# A minibinder for a PTS sugar transporter subunit IIA

The target, a PTS sugar transporter subunit IIA from a Verrucomicrobiota bacterium: MNRIREILLPEHILLDLKATSREEAVAAVADSLHGDPRIIDWPRFLNSLNECEHSGKINLALGLTLSHNRTRCVNSMVMAFGRMAEPIPCDPSAIRFIVIIGIPETMDADYLRLVGGLMRVFRDHELRQRLEKGEAPRDILDAFEQGEKKLGS

The starting binder: NLSIEEMGMDELIKLWDETDKEYAEAKSKKTRREILKRLWKIHDEIIKKTAEELREEEKRLKR

This is the structural model for those sequences.
Amino acid sequence: MNRIREILLPEHILLDLKATSREEAVAAVADSLHGDPRIIDWPRFLNSLNECEHSGKINLALGLTLSHNRTRCVNSMVMAFGRMAEPIPCDPSAIRFIVIIGIPETMDADYLRLVGGLMRVFRDHELRQRLEKGEAPRDILDAFEQGEKKLGS
Amino acid sequence: NLSIEEMGMDELIKLWDETDKEYAEAKSKKTRREILKRLWKIHDEIIKKTAEELREEEKRLKR
Repeated sequence: MNRIREILLPEHILLDLKATSREEAVAAVADSLHGDPRIIDWPRFLNSLNECEHSGKINLALGLTLSHNRTRCVNSMVMAFGRMAEPIPCDPSAIRFIVIIGIPETMDADYLRLVGGLMRVFRDHELRQRLEKGEAPRDILDAFEQGEKKLGS
Repeated sequence: NLSIEEMGMDELIKLWDETDKEYAEAKSKKTRREILKRLWKIHDEIIKKTAEELREEEKRLKR
């Protein structure tokens, strides 16, 4: 079982991120993973994030963009989280949060459980407010952990 | 009786949880792969309905 706290490290949580486009923001959040030993081929990992056919993007209202990257370039799941200092204007809704998940090709079920937990956190108004207002990476991790405990994961 | 596209969010989440239990208990690789396909389908519908739900909430807040 993979808990968000085991996958999302404090150094991969960017608060008050500045960017002017979704692509710039995704790149900045992804770059926090540069050098993580769970990524065994950084250039290929980064390239696959940019290819929609091999990775998925989920643009939810209330400012969440989730990018997932199913790839051979990681040996375990990795995750990065970014919160924008100012929402980026974008259709259909401005971008406030970016989540990037790198997934080994053998861990689909673990990924689905992780994303299910993330969606339930973002649907929960109180937990979403904690993500909005958190001042340090630990505040973000605590909000996700609280949401996971409610889901029994 | 209902297709996954016709289910409400609560029903989809329950179906996902039940299907995930089947996945965890399955012993053969073939059975696990078949159940995983079902998990992905249910997951995709949950994501779609979540996006619709949050979009409607966002519209109400703008008014």

The site combines a helical stretch of the target, from Asp108 to Arg128, with a strand and loop running from Ile58 to Leu62 and another loop bearing Ser93. The binder faces it with two helices.

All structures and binding effects here are computed, judged from a model's assessment of the interface rather than measured. Each variant is built on, and compared with, the best design so far, called the reference. Edits always name binder residues.

## Trp16→Leu and Trp40→Ile

Problem: Trp16 rests on target Leu112 and Arg113, while Trp40 covers target Asp108, Tyr111 and Leu112 and hydrogen-bonds to Asp108. What happens when both become aliphatic?

Solution: Predicted affinity is much lower, and no reliable pose emerges. Removing two broad rings probably leaves Leu112 poorly covered, though either edit could be responsible.

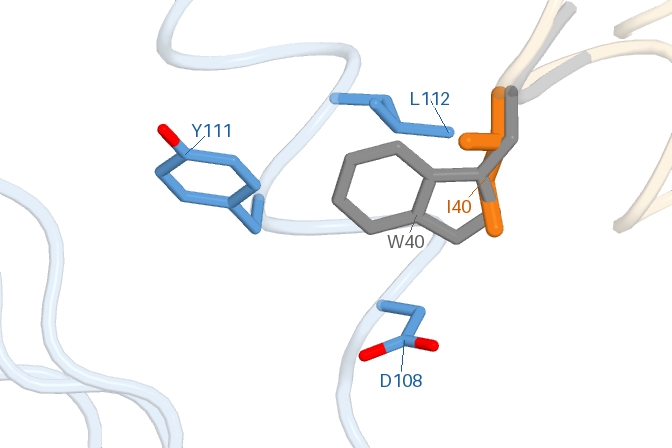
Trp40→Ile overlaid on the reference pose by target Asp108, Tyr111 and Leu112, with old side chains gray, new ones orange and target residues blue. Only one of the repeated predictions is pictured each time, with dashes for its possible hydrogen bonds; the description keeps to bonds found in a majority of the models.

## Leu36→Arg and Glu58→Lys

Problem: Leu36 lies against target Asp108 and Ala109, and Glu58 grazes target Ala61, Leu62 and Ser93. How do two positive charges fare?

Solution: Computed binding goes down. The model cannot place this variant with confidence, so the cause stays open.

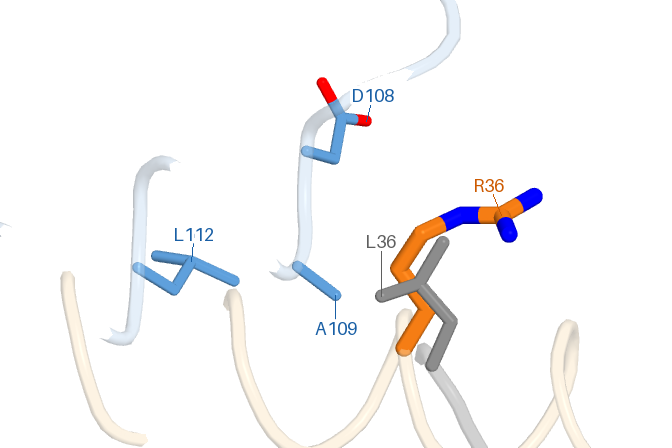
Leu36→Arg beside target Asp108, Ala109 and Leu112.

## Glu57→Asp and Leu61→Gln

Problem: Glu57 forms a salt bridge with target Arg128, while binder Leu61 has no lasting contact. What follows from a shorter acid and a polar residue?

Solution: The pair is predicted to be strongly deleterious, leaving the pose uncertain. Aspartate may fall short of Arg128, but the edits are not separated.

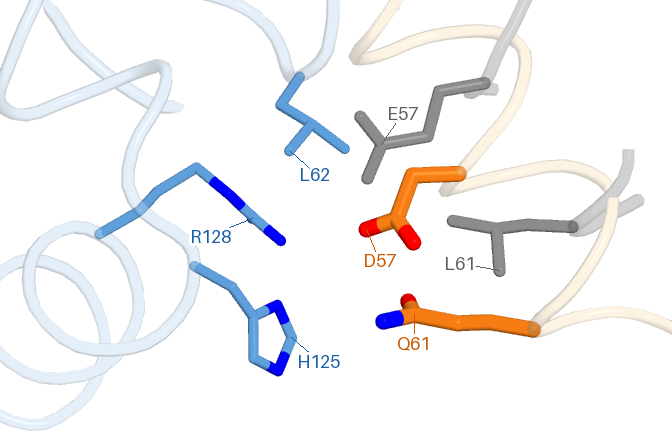
Glu57→Asp and Leu61→Gln near target Leu62, His125 and Arg128.

## Glu58→Arg

Problem: Glu58 only brushes target Ala61, Leu62 and Ser93. What does reversing its charge alone do?

Solution: The variant comes out far behind in the prediction, without a trustworthy pose. Together with the lysine variant, this suggests that positive charge suits these loops poorly.

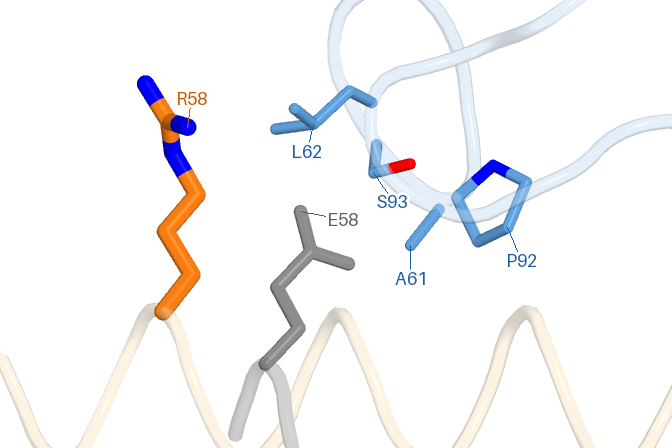
Glu58→Arg beside target Ala61, Leu62, Pro92 and Ser93.

## Ile13→Val and Asp20→Asn

Problem: Ile13 skims target Arg120 and Arg123, and Asp20 pairs with target Arg113. What comes of trimming one and neutralizing the other?

Solution: Predicted affinity is lower and the placement unresolved. Asparagine cannot form the salt bridge, a plausible cost, though valine may contribute.

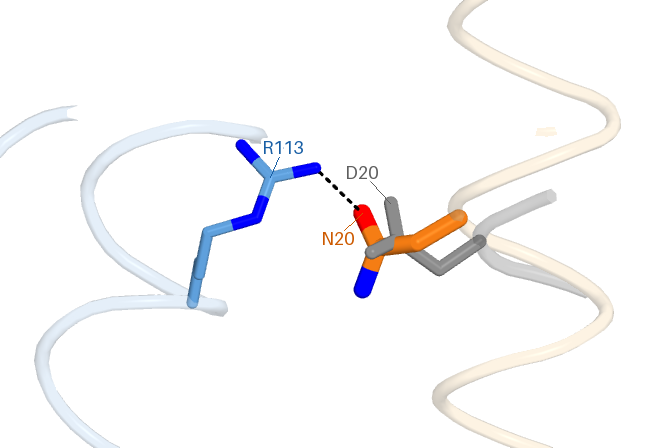
Asp20→Asn beside target Arg113.

## Asp17→Trp and Ile47→Met

Problem: Asp17 makes a salt bridge with target Arg120, and Ile47 sits on target Met119. How does this exchange fare?

Solution: It is predicted to destabilize the complex. Met47 reaches target Ile58, Val115 and Met119, but Trp17 hardly meets Arg120. The lost charge pair may outweigh the wider packing.

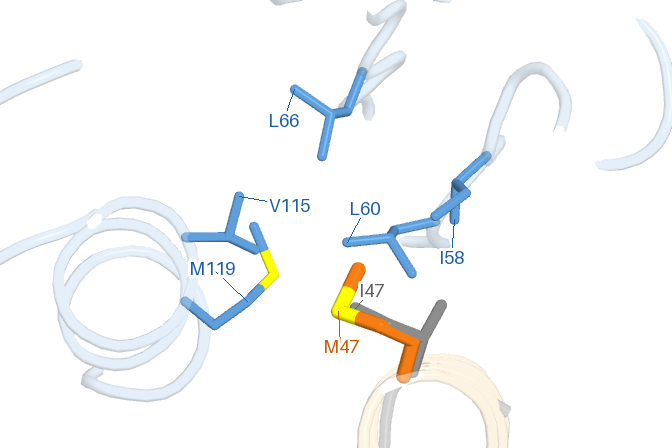
Ile47→Met among target Ile58, Leu60, Val115 and Met119.

## Leu36→Gln and Leu39→Phe

Problem: Leu36 contacts target Asp108 and Ala109, while Leu39 grazes target Leu112. What if one turns polar and the other aromatic?

Solution: Computed binding drops sharply, and no dependable pose remains. Lost nonpolar packing or crowding by the ring could each explain it.

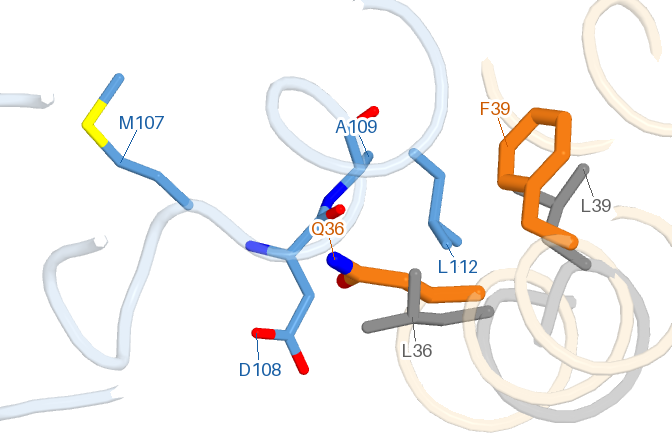
Leu36→Gln and Leu39→Phe overlaid on the reference pose near target Asp108, Ala109 and Leu112.

## Leu54→Asp

Problem: Leu54 nestles against target Ala61 and Leu62. What does an acid do here?

Solution: The edit is predicted to be deleterious. Asp54 still meets Ala61 and hydrogen-bonds to the Leu62 backbone, and binder Thr50 picks up Leu62, but Glu57 loses its bridge to target Arg128. One hydrogen bond probably cannot repay placing a charge against a nonpolar patch.

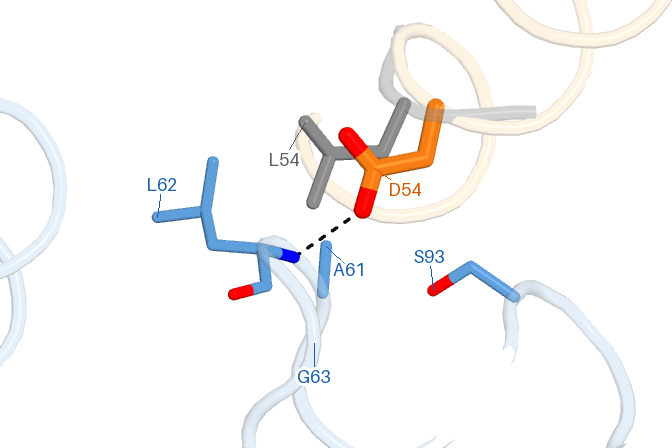
Leu54→Asp, with the reference overlaid on the new pose, near target Ala61, Leu62 and Ser93.

## Trp16→Phe

Problem: Trp16 rests on target Leu112 and Arg113. How does a smaller ring compare?

Solution: Predicted affinity is much higher, and this variant becomes the reference. Phe16 keeps the Leu112 contact, while binder Leu54 now also reaches target Leu60. The compact ring may let the binder settle better, though the contacts hardly explain so large a gain.

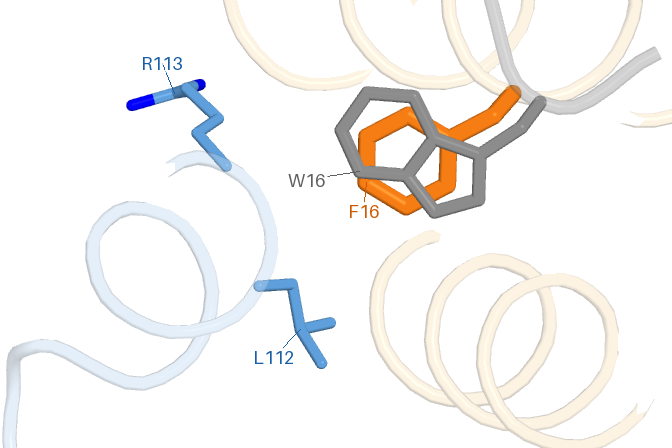
Trp16→Phe beside target Leu112 and Arg113.

## Leu39→Ile and Leu54→Ser

Problem: Leu39 lightly meets target Leu112, and Leu54 spans target Leu60, Ala61 and Leu62. What follows from replacing both?

Solution: The variant falls far behind in the prediction, with no settled pose. Serine is probably too small and polar for that patch, although Ile39 may share the blame.

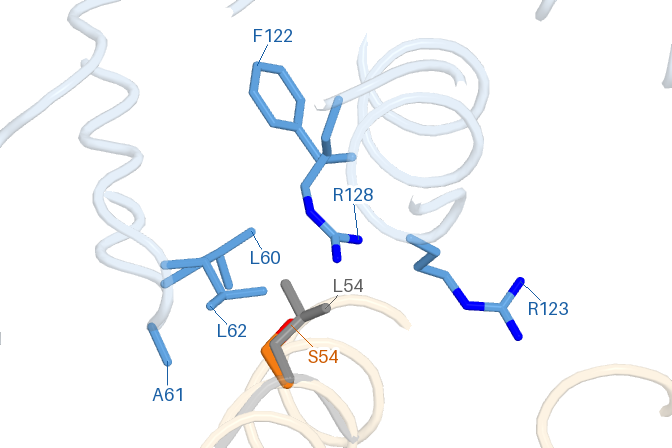
Leu54→Ser overlaid on the reference pose near target Leu60, Ala61 and Leu62.

## Tyr23→Trp

Problem: Tyr23 leans on target Ala109. What does a larger ring do?

Solution: Computed binding goes down. Trp23 still touches only Ala109, while target Leu60 trades binder Leu54 for Ala51. The added bulk may shift the binder without finding a new partner.

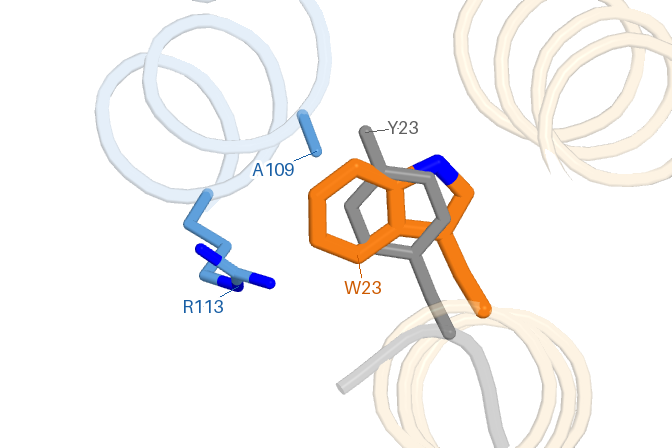
Tyr23→Trp beside target Ala109 and Arg113.

## Ile13→Phe and His43→Val

Problem: Ile13 scarcely reaches target Arg120 and Arg123, and His43 covers target Leu112 and Val115. How does moving to phenylalanine and valine fare?

Solution: The pair is predicted to be beneficial and is carried forward. Phe13 lies over target Gly116, Arg120 and Arg123, and Val43 keeps both partners. Binder Ile46 gains target Met119 and Ile47 gains Val115, though Trp40 loses its hydrogen bond to target Asp108. Glycine presumably leaves room for a ring, and valine suits nonpolar neighbors, but neither edit is tested alone.

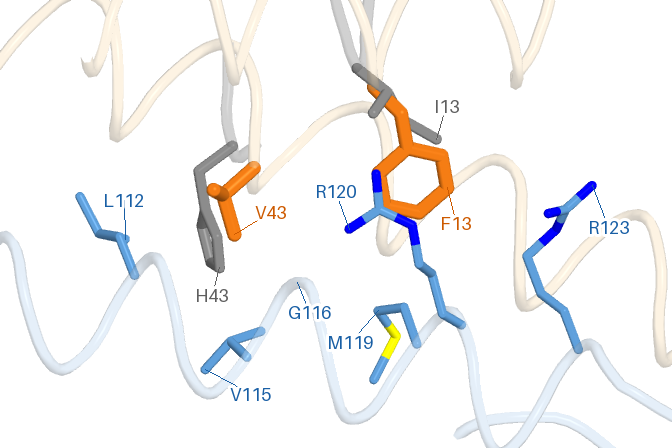
Ile13→Phe and His43→Val against target Leu112, Val115, Gly116, Arg120 and Arg123.

## Leu36→Tyr

Problem: Leu36 sits against target Asp108 and Ala109. What does a ring with a hydroxyl bring?

Solution: Predicted affinity is lower. Tyr36 hydrogen-bonds to target Arg70 and the Asp108 backbone and contacts target Met107, Asp108 and Leu112. Its neighbors gain contacts too, but Trp40 leaves Asp108 and Leu54 leaves target Ala61. The ring may tilt the binder, helping one end at the other's expense.

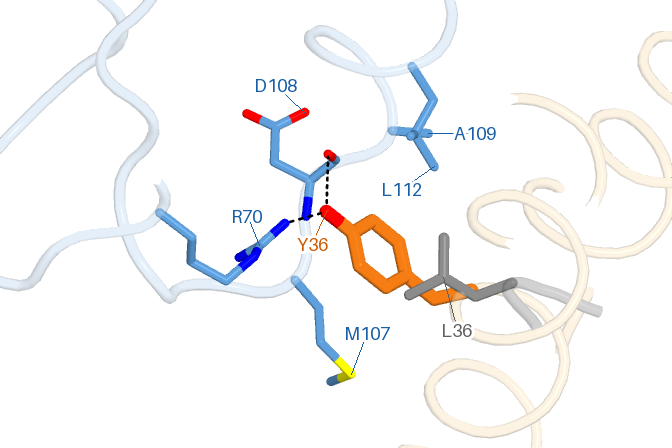
Leu36→Tyr among target Arg70, Met107, Asp108 and Leu112.

## Val43→Ile and Arg55→Ala

Problem: Val43 contacts target Leu112 and Val115, and Arg55 lies on target Ala61. What happens when one grows and the other shrinks?

Solution: The edits are predicted to stabilize the complex, giving a new reference. Ile43 keeps the same partners, while Ala55 only grazes Ala61. Fuller packing or removal of a positive charge near the loop could be responsible.

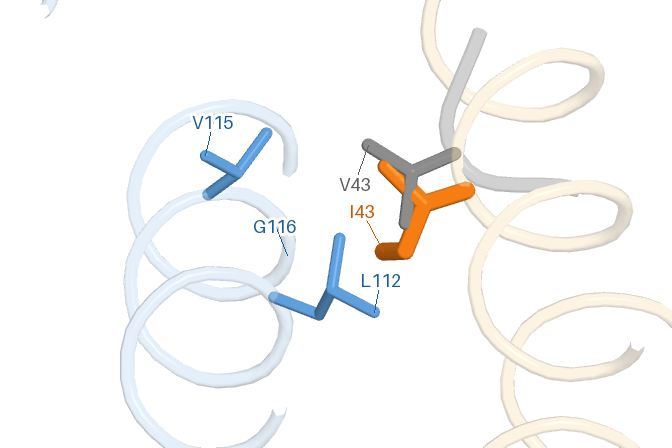
Val43→Ile beside target Leu112, Val115 and Gly116.

## Glu58→Asp

Problem: Glu58 now lies against target Ala61 and Leu62, hydrogen-bonding to the Leu62 backbone and target Ser93. What does shortening it do?

Solution: The edit is predicted to be neutral, and the reference stays. Asp58 retains only a faint touch on Ala61. Given the lysine and arginine variants, charge may matter more here than those hydrogen bonds.

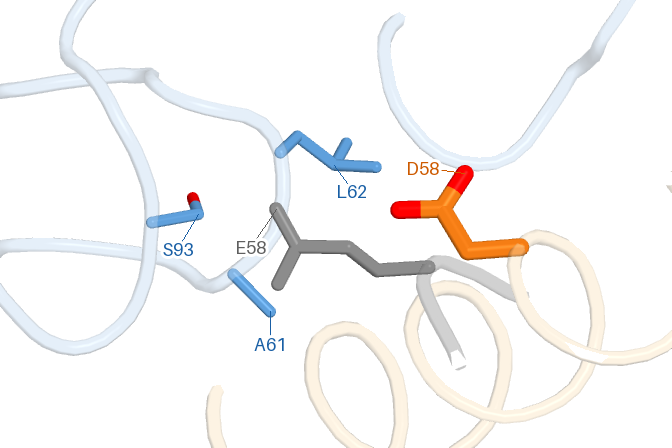
Glu58→Asp beside target Ala61, Leu62 and Ser93.

## Thr50→Ile and Glu57→Asn

Problem: Thr50 meets target Met119 and Arg123, while Glu57 touches target Leu62 and pairs with target Arg128. How do isoleucine and asparagine compare?

Solution: Computed binding falls steeply. Ile50 adds Leu62 and Phe13 gains a backbone hydrogen bond with target Arg120, but Asn57 holds no lasting contact. Binder Ile47, Leu54 and Glu58 each lose a partner. The missing salt bridge is a likely cause, though isoleucine could also disturb the fit.

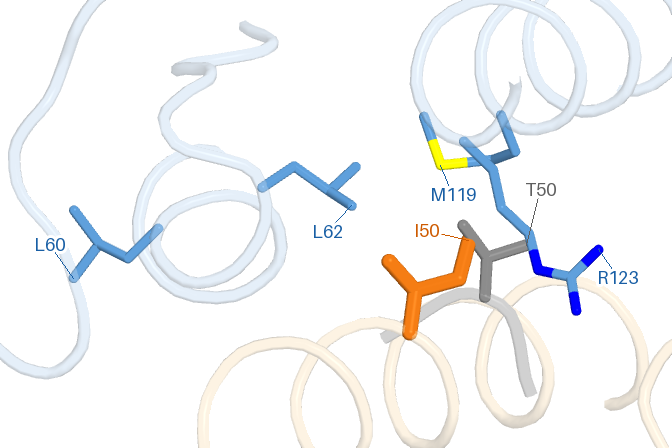
Thr50→Ile among target Leu60, Leu62, Met119 and Arg123.

## Phe16→Ile and Glu57→Leu

Problem: Phe16 covers target Leu112 and Arg113 in this reference, and Glu57 engages target Leu62 and Arg128. What if both become aliphatic?

Solution: Predicted affinity is far lower, with no credible pose. A ring and a salt bridge disappear together, and either loss might suffice.

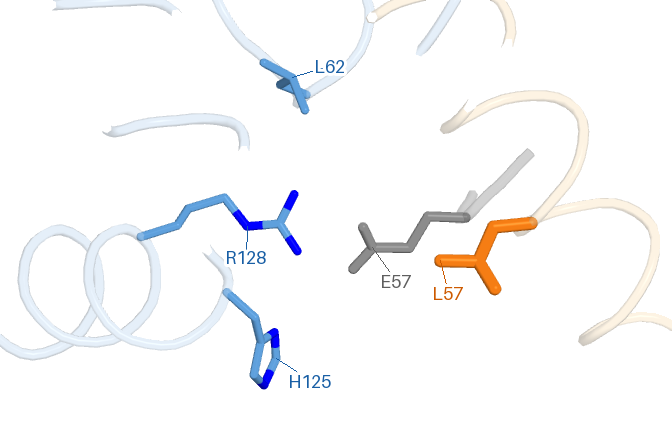
Glu57→Leu near target Leu62, His125 and Arg128.

## Tyr23→Glu

Problem: Tyr23 rests on target Ala109, near target Arg113. How does an acid fare?

Solution: It comes out behind in the prediction. Glu23 forms a salt bridge with Arg113 but gives up Ala109. Binder Asp20 already pairs with that arginine, so a second acid probably adds less than tyrosine's packing does.

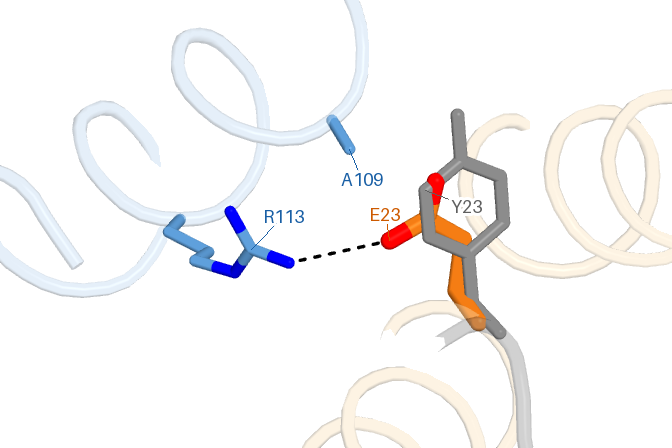
Tyr23→Glu beside target Ala109 and Arg113.

## The best design

The best design carries Ile13→Phe, Trp16→Phe, His43→Ile and Arg55→Ala. Its interface is confidently modelled, and its predicted affinity is far above that of the start.

Its sequence: NLSIEEMGMDELFKLFDETDKEYAEAKSKKTRREILKRLWKIIDEIIKKTAEELAEEEKRLKR

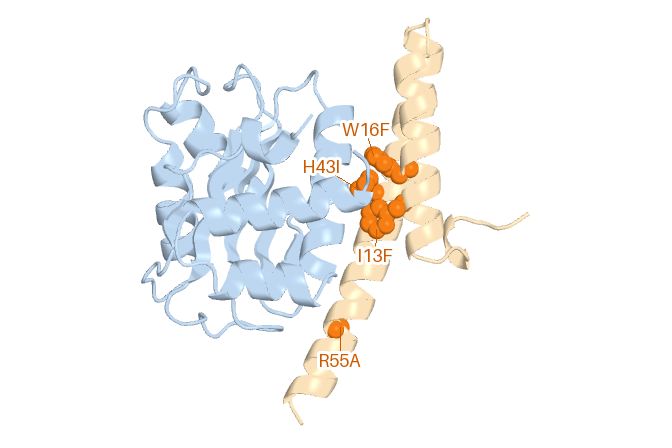
The final complex, with the target pale blue, the binder pale orange and side chains that differ from the start as orange spheres.

## What this target wants

The predictions favor a nonpolar core on the target helix. Binder Phe16, Trp40 and Ile43 surround target Leu112, Phe13 covers target Gly116, and Ile46 and Ile47 meet target Met119. Phenylalanine over tryptophan at position 16 is the clearest single preference. At one end, Tyr23 and Leu36 suit target Ala109, and at the other, Leu54 suits target Leu60, Ala61 and Leu62.

Around this core, the models favor acids facing target arginines: Asp20 for Arg113, Glu53 for Arg123 and Glu57 for Arg128. Every variant replacing Asp20 or Glu57 falls behind, though always alongside another edit, and Glu53 is untested. Position 58 accepts either acid.

The predictions argue against positive charge at 58, polar residues at 54, extra bulk at 23 or 36, and probably the loss of rings at 16 and 40. A new hydrogen bond or salt bridge is not expected to help if it costs well-fitted packing.